Substitutions in a nanobody against a VanZ family protein

The target is a VanZ family protein from Myxococcia, or possibly one domain of it.

Target sequence: MSFAVPLSLRRQAGLYLVAATWMTALAVTLYPFRFELDVAAVSRIDWRVYYPRHNDRDLVLNLLMLMPLGAGWALWRSGRATITRIALEAAAIGVGTALLIESLQIFERVRFPQLADVWRNGVGCIFGAVVVAWLVSRVRAR

Starting nanobody: QVQLQESGGGLVQPGGSLRLSCAASGTLSDLAALGWYRQAPGKERELVASINSFRGPYYAESVEGRFTISRDNVKNTLYLQMNSLKPEDTAMYYCRDFQRNSWGQGTQVTVSS

Co-folded model of the target and the binder:
């Protein structure tokens, strides 16, 4: 697959991918959007950063959920930042998005916030960003 | 309206196993989140395990690795497989539908020698 599209189109596709992924992640993780103010809800938070027994499907889905967010960010930023800088930015965006989602889930009775999801989403976001930034650098070096 | 009926409780020796069942009167796949709670004498009701349509199962730290929650949408049944049972697992166990905030009547589990 060639990445030899015009620079403005590549960056535009990156921004679209960021926006679409962000909106999709919020929709999927917060559906059915039944928010209730109940201070006792904080007792449903799973504070474990590391969760030794894990459903393999859930782990994979959490790692994949924000990969397109990182990929889109890398498409937007490549050529204007180093891969290291892009990875750090993707970490901040991925973790920030995951924290927002988990914080909102506190107020949904059918959702169970998990601190471990934050780092899983962040790693996925970083991975997507690094892979795309690397691929773009290979195309540009020609 | 979904109604929940627990079964499978009983008396068991330490180290033994029990499988709790929670039958739903409606289609289980319509329920976004289900869970098992337990209440020991003199203690508050606590969440033991939960499962929902949006992510994999959650387990309380005290039962991690010993209990397994699952659901069978064909049979409209939620299960709790309890292995390596300890006397401190003795409690009334309740099934909960988080979407409708409704509870079953409970089933007693007693672990004693």
């Amino acid at each position: 697959m060639s990445f030899a599209v015009p620079l403005s189109l590549r960056r535009q596709a990156g921004l679209y991918l960021v926006a679409a992924t962000w909106m999709t992640a919020l929709a999927v993780t917060l559906y059915p959007f039944r928010f209730e103010l109940d201070v006792a809800a904080v007792s449903r938070i799973d504070w474990r950063v590391y969760y030794p027994r894990h459903n393999d499907r859930d782990l994979v889905l959490n790692l994949l959920m924000l990969m397109p967010l990182g990929a889109g960010w890398a498409l937007w930023r490549s050529g204007r930042a180093t891969i290291t800088r892009i990875a750090l930015e993707a970490a901040a965006i991925g973790v920030g998005t995951a924290l927002l989602i988990e914080s909102l889930q506190i107020f949904e009775r059918v959702r169970f916030p998990q601190l471990a999801d934050v780092w899983r989403n962040g790693v996925g976001c970083i991975f997507g960003a690094v892979v795309v930034a690397w691929l773009v650098s290979r195309v540009r070096a020609r | 309206q979904v109604q929940l009926q627990e079964s499978g409780g009983g008396l068991v020796q330490p180290g033994g196993s029990l499988r709790l069942s929670c039958a739903a009167s409606g289609t289980l796949s319509d329920l976004a989140a289900l869970g098992w709670y337990r209440q020991a004498p003199g203690k508050e009701r606590e969440l033991v395990a939960s499962i929902n349509s949006f992510r994999g199962p959650y387990y309380a730290e005290s039962v991690e690795g010993r209990f397994t929650i699952s659901r069978d949408n064909v049979k409209n049944t939620l299960y709790l497989q309890m292995n390596s049972l300890k006397p401190e697992d003795t409690a009334m166990y309740y099934c909960r539908d988080f979407q409708r905030n409704s509870w079953g009547q409970g089933t007693q589990v007693t672990v004693s020698s």

The site combines target loop residues, including Tyr31, Asp38 and the stretch from Arg109 to Phe112, with helical ones such as Ser43, Asp58 and Asp117. Numbering is sequential along each chain, not an antibody scheme. Every structure and binding effect here is computed, not measured. Each step modifies the template, meaning the best design so far.

1. S50N changes a CDR2 serine that rests against target Phe112. The variant's predicted association with the target is disfavored relative to the template. No reliable binding pose emerges; perhaps a polar amide suits this aromatic neighbor poorly.

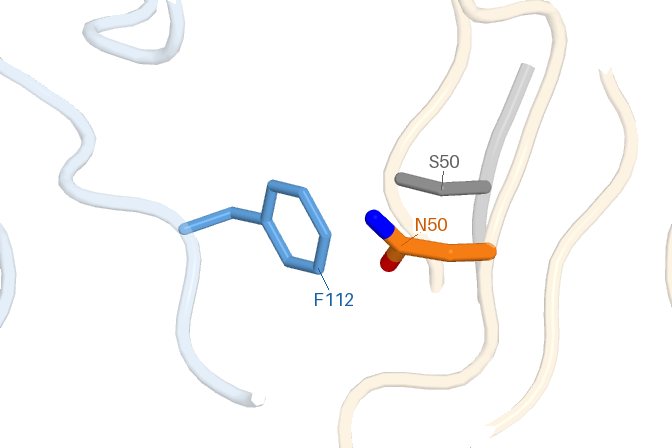
S50N beside target Phe112, with the old side chain gray, the new one orange and target residues blue. The close-ups each come from a single predicted structure, whose polar contacts are dashed; the discussion ignores those that don't recur across predictions.

2. N52D changes a CDR2 residue that grazes target Val110 and Phe112, while R100Y changes a CDR3 residue with no steady partner. Of the two designs, the better predicted binder is the template. The variant's placement is uncertain. A charge beside hydrophobic residues may be costly, but either substitution could be responsible.

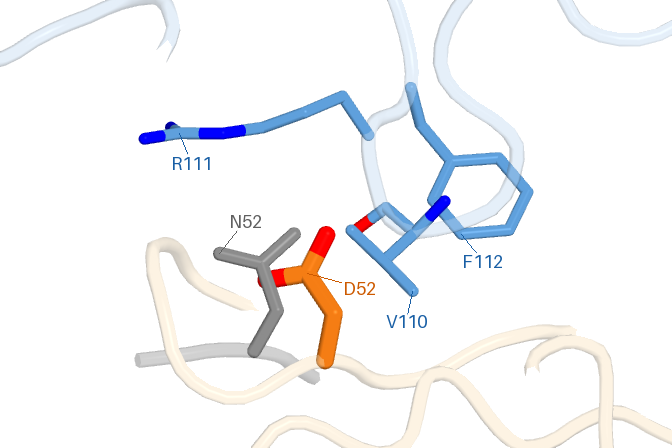
N52D near target Val110, Arg111 and Phe112.

3. F98W enlarges a CDR3 ring that lies against target Val110 and Phe112, at a position whose backbone hydrogen-bonds to target Arg109. The variant's modelled binding underperforms the template's. With no dependable pose, I can only infer that the indole fits less well than the phenyl ring.

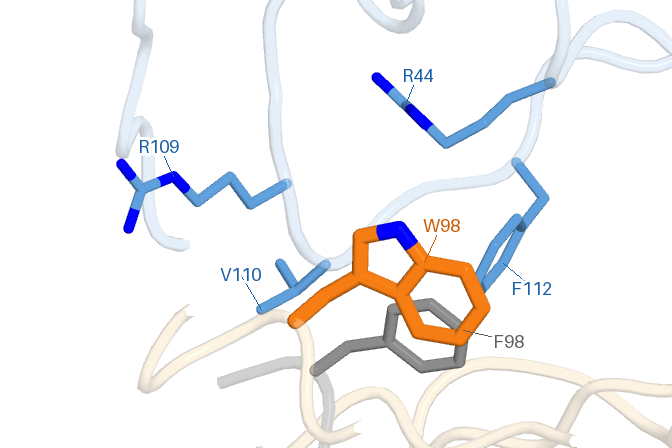
F98W among target Arg44, Arg109, Val110 and Phe112.

4. G56L adds a side chain where CDR2 makes a backbone hydrogen bond to target Asp58. By the model's reckoning, the variant is a weaker binder than the template. It finds no settled position, possibly because this close approach needs glycine's small size or backbone flexibility.

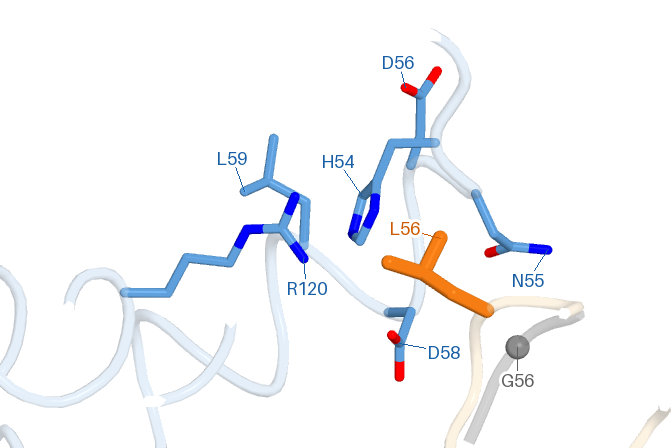
G56L, laid onto the template's pose, near target Asn55, Asp58 and Arg120.

5. R55L accompanies F98W. The binder's Arg55 forms a salt bridge with target Asp117 and a hydrogen bond with target Gln105, while its Phe98 contacts the Arg109 loop. With both in place, the binder appears in the model to underperform the template, and its pose is unresolved. Leucine cannot make arginine's polar contacts, but F98W already loses alone, so the cost of R55L is unknown.

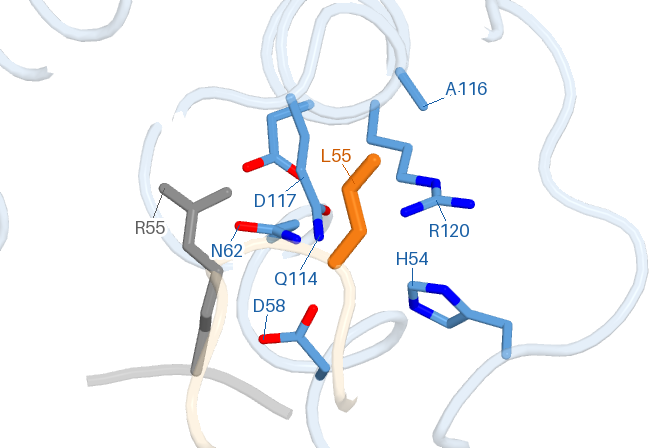
R55L, laid onto the template's pose, near target Asp58, Gln114, Asp117 and Arg120.

6. F98D swaps the ring lying against target Val110 and Phe112 for a small acid. If the binder takes this on, its engagement is predicted to be impaired. The model cannot place it convincingly. Since tryptophan also loses, the position seems to want a nonpolar group of about phenylalanine's size, despite target Arg109 nearby.

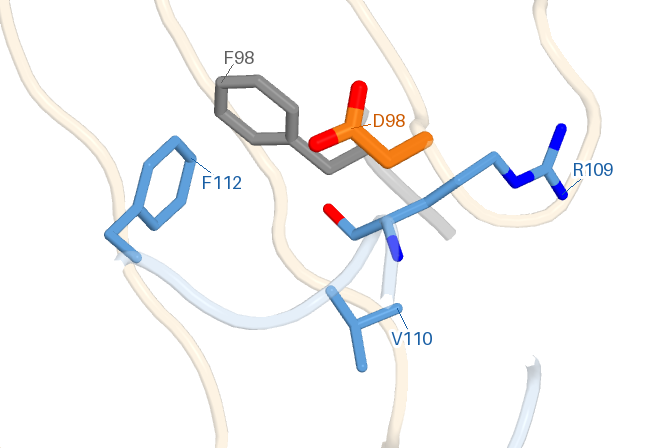
F98D beside target Arg109, Val110 and Phe112.

7. A33Y and N52F introduce rings where the binder's Ala33, in CDR1, touches target Val110 and its Asn52 brushes Val110 and Phe112. Computed association is disfavored relative to the template, with no trustworthy pose. The rings may crowd this target loop, though their effects cannot be separated.

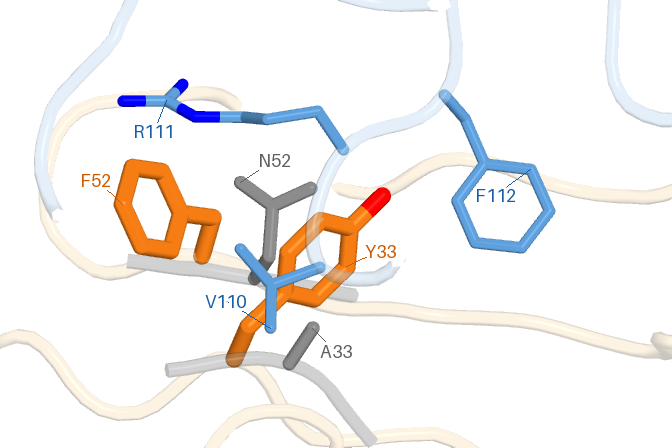
A33Y and N52F around target Val110, Arg111 and Phe112.

8. A32S changes a CDR1 alanine touching target Val110, and Y58D changes a CDR2 tyrosine resting on target Asp46. The better predicted binder is the template. The variant's orientation is unclear. Repulsion between the new aspartate and target Asp46 is plausible, but so is a penalty for serine beside the valine.

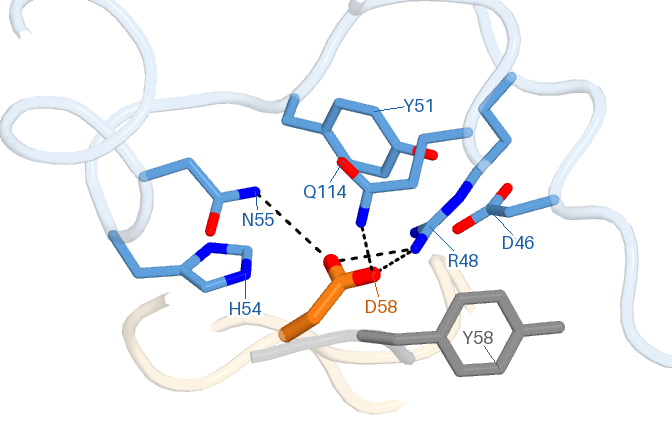
Y58D near target Asp46, Arg48 and Tyr51.

9. F54L and Y59K both alter CDR2. The binder's Phe54 nestles against target Tyr31, Val110 and Arg111, and its Tyr59 backbone hydrogen-bonds to target Arg48 and Tyr51. Modelled binding falls short of the template's, and no clear arrangement emerges. Leucine may fill the space less well, or lysine may be repelled by target Arg48.

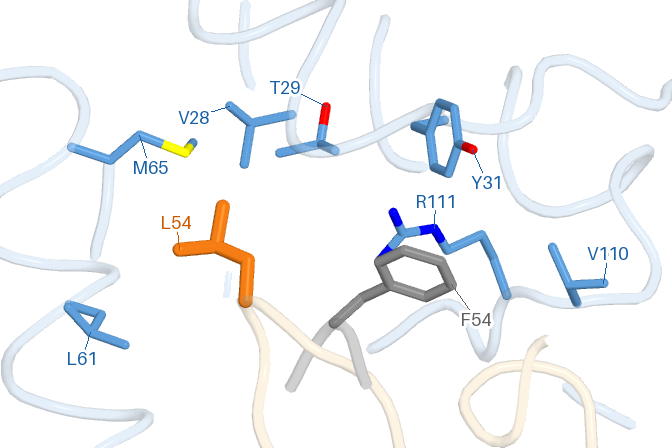
F54L near target Tyr31, Val110 and Arg111.

10. N52M and G56R lengthen the residue skimming target Val110 and Phe112 and the glycine bonded to target Asp58. The model rates the variant a weaker binder than the template and gives no firm pose. Losing glycine is a reasonable suspect given step 4, although methionine may contribute.

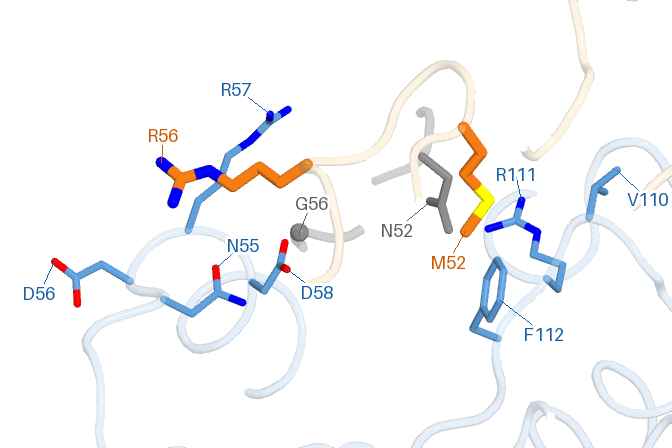
G56R and N52M, with target Asp58, Val110 and Phe112 among their neighbors.

11. A32M extends the CDR1 alanine that touches target Val110. With it in place, the binder is predicted to outbind the template, and this variant becomes the new template. Met32 has no steady target contact at this stage, so the contacts do not explain the gain.

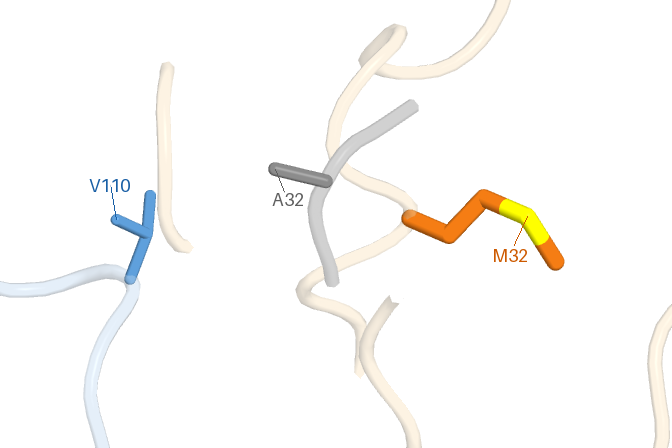
A32M near target Val110.

12. S50M replaces the serine against target Phe112, and Y58F removes the hydroxyl from the ring on target Asp46. Engagement is expected to be enhanced, and both carry forward. The binder's Met50 reaches target Val110 as well as Phe112, its Phe58 adds Phe112 to Asp46, and its Asn52 hydrogen-bonds to the Val110 backbone. Meanwhile, binder Leu47 and Phe98 lose Phe112, and Gln99 loses Val110. Nonpolar packing may improve overall, but neither substitution can take sole credit.

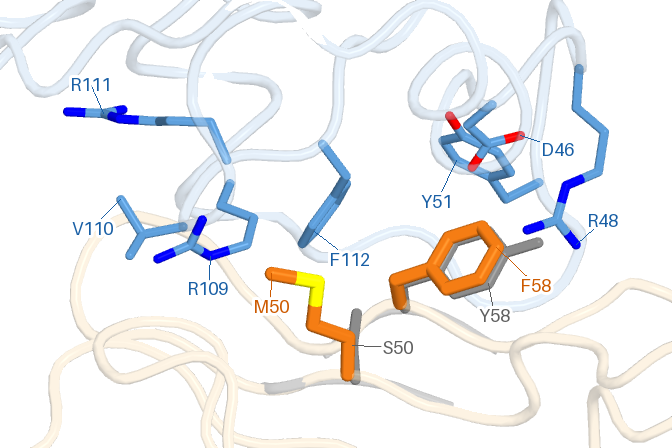
Y58F and S50M near target Asp46, Val110 and Phe112.

13. M50S restores serine where methionine touches target Val110 and Phe112, while S53I changes a CDR2 residue with no stable target contact. Predicted association is favored over the template, so this variant takes over. Ser50 keeps only Phe112, and Ile53 still has no steady partner. Elsewhere, binder Met32 meets Val110, Ala33 meets Phe112 and framework Tyr37 hydrogen-bonds to target Ser43, while the Asn52 hydrogen bond and Phe58's contact with Phe112 disappear. Met50 is evidently dispensable. Either substitution might help by letting the loops settle differently.

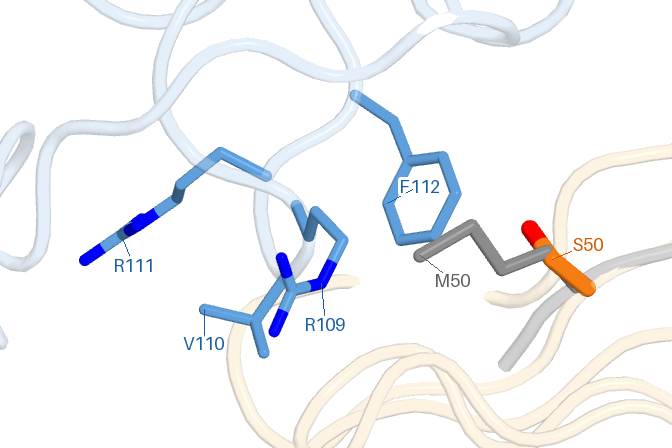
M50S beside target Arg109, Val110, Arg111 and Phe112.

14. N101S shortens a CDR3 asparagine that lies against target Arg109. The better predicted binder is the template, by a wide margin. Serine hardly reaches Arg109, binder Tyr37 and Leu47 stop packing against target Ser43, and binder Arg96 loses its salt bridge to target Asp38. Asn101 may brace this whole side of the interface.

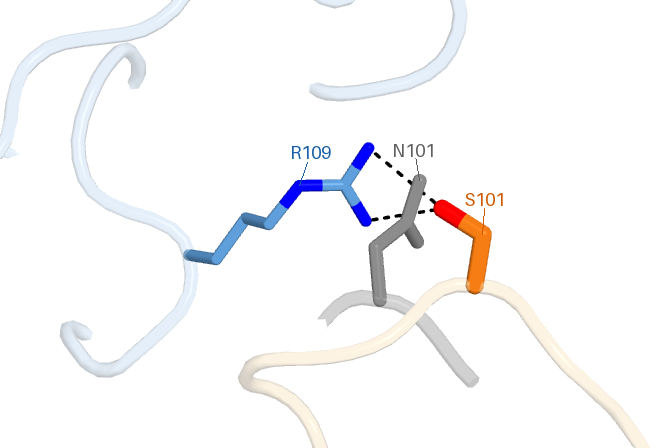
N101S beside target Arg109.

15. N101V puts a branched, nonpolar side chain in place of the same asparagine on target Arg109. Modelled binding falls far below the template's. Valine also only grazes Arg109. The binder again loses its Arg96 salt bridge and Leu47's contact with target Ser43, along with Asn52's packing on target Phe112. Asparagine's shape and amide probably matter more than bulk alone.

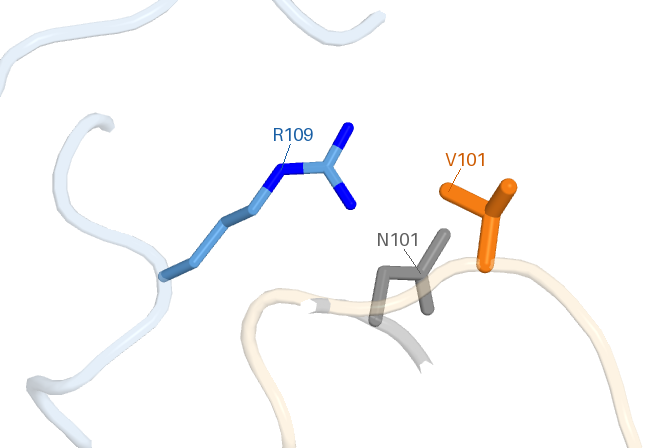
N101V beside target Arg109, with the template laid onto the variant's pose.

16. R55Q comes with N101E. In this template, binder Arg55 forms salt bridges with target Asp58 and Asp117 and hydrogen-bonds to Gln114, despite target Arg120 nearby; Asn101 rests on target Arg109. By the model's reckoning, the variant is a much weaker binder. Gln55 shifts to target Phe112, packing against it and bonding to its backbone. Glu101 forms a salt bridge with Arg109 but sits near target Asp38. Binder Asn52 and Phe54 gain contacts, while Tyr37 loses target Ser43 and Ala33 loses Phe112. The lost Arg55 salt bridges, repulsion from Asp38, or both may outweigh the gains.

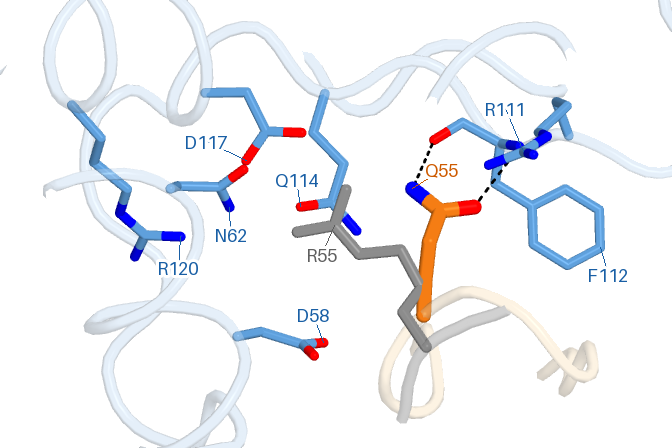
R55Q near target Asp58, Phe112, Gln114 and Asp117.

The best design is the one from step 13, carrying A32M, S53I and Y58F. It is predicted to bind far better than the start, with a confidently modelled interface.

Final nanobody: QVQLQESGGGLVQPGGSLRLSCAASGTLSDLMALGWYRQAPGKERELVASINIFRGPFYAESVEGRFTISRDNVKNTLYLQMNSLKPEDTAMYYCRDFQRNSWGQGTQVTVSS

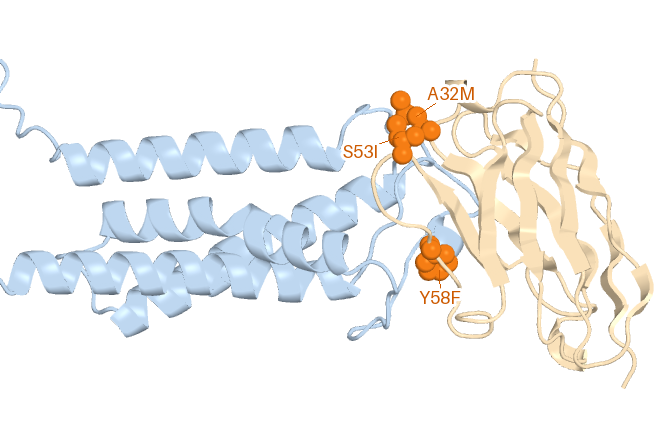
The final complex, with the target pale blue, the binder pale orange and side chains that differ from the start as orange spheres.

The predictions favor a close, largely nonpolar fit around target Val110 and Phe112, supplied by binder Met32, Ala33, Ser50, Phe54 and Phe98. Met32, which finally touches target Tyr31, Pro32 and Val110, is the only substitution that helps when tested alone. Ile53 and Phe58 belong to winning pairs, so their individual value is uncertain.

Around that patch, the models favor keeping binder Arg55 toward target Asp58 and Asp117, glycine at 56 for its backbone approach to Asp58, and asparagine at 101 against Arg109. Binder Tyr37 and Leu47 on target Ser43, Arg96 on Asp38, and the Tyr59 backbone on Arg48 and Tyr51 support the interface.

The predictions argue against asparagine at binder position 50, a side chain at 56, and a larger ring or an acid at 98. Above all, they discourage replacing Asn101, since every variant that does so fares far worse.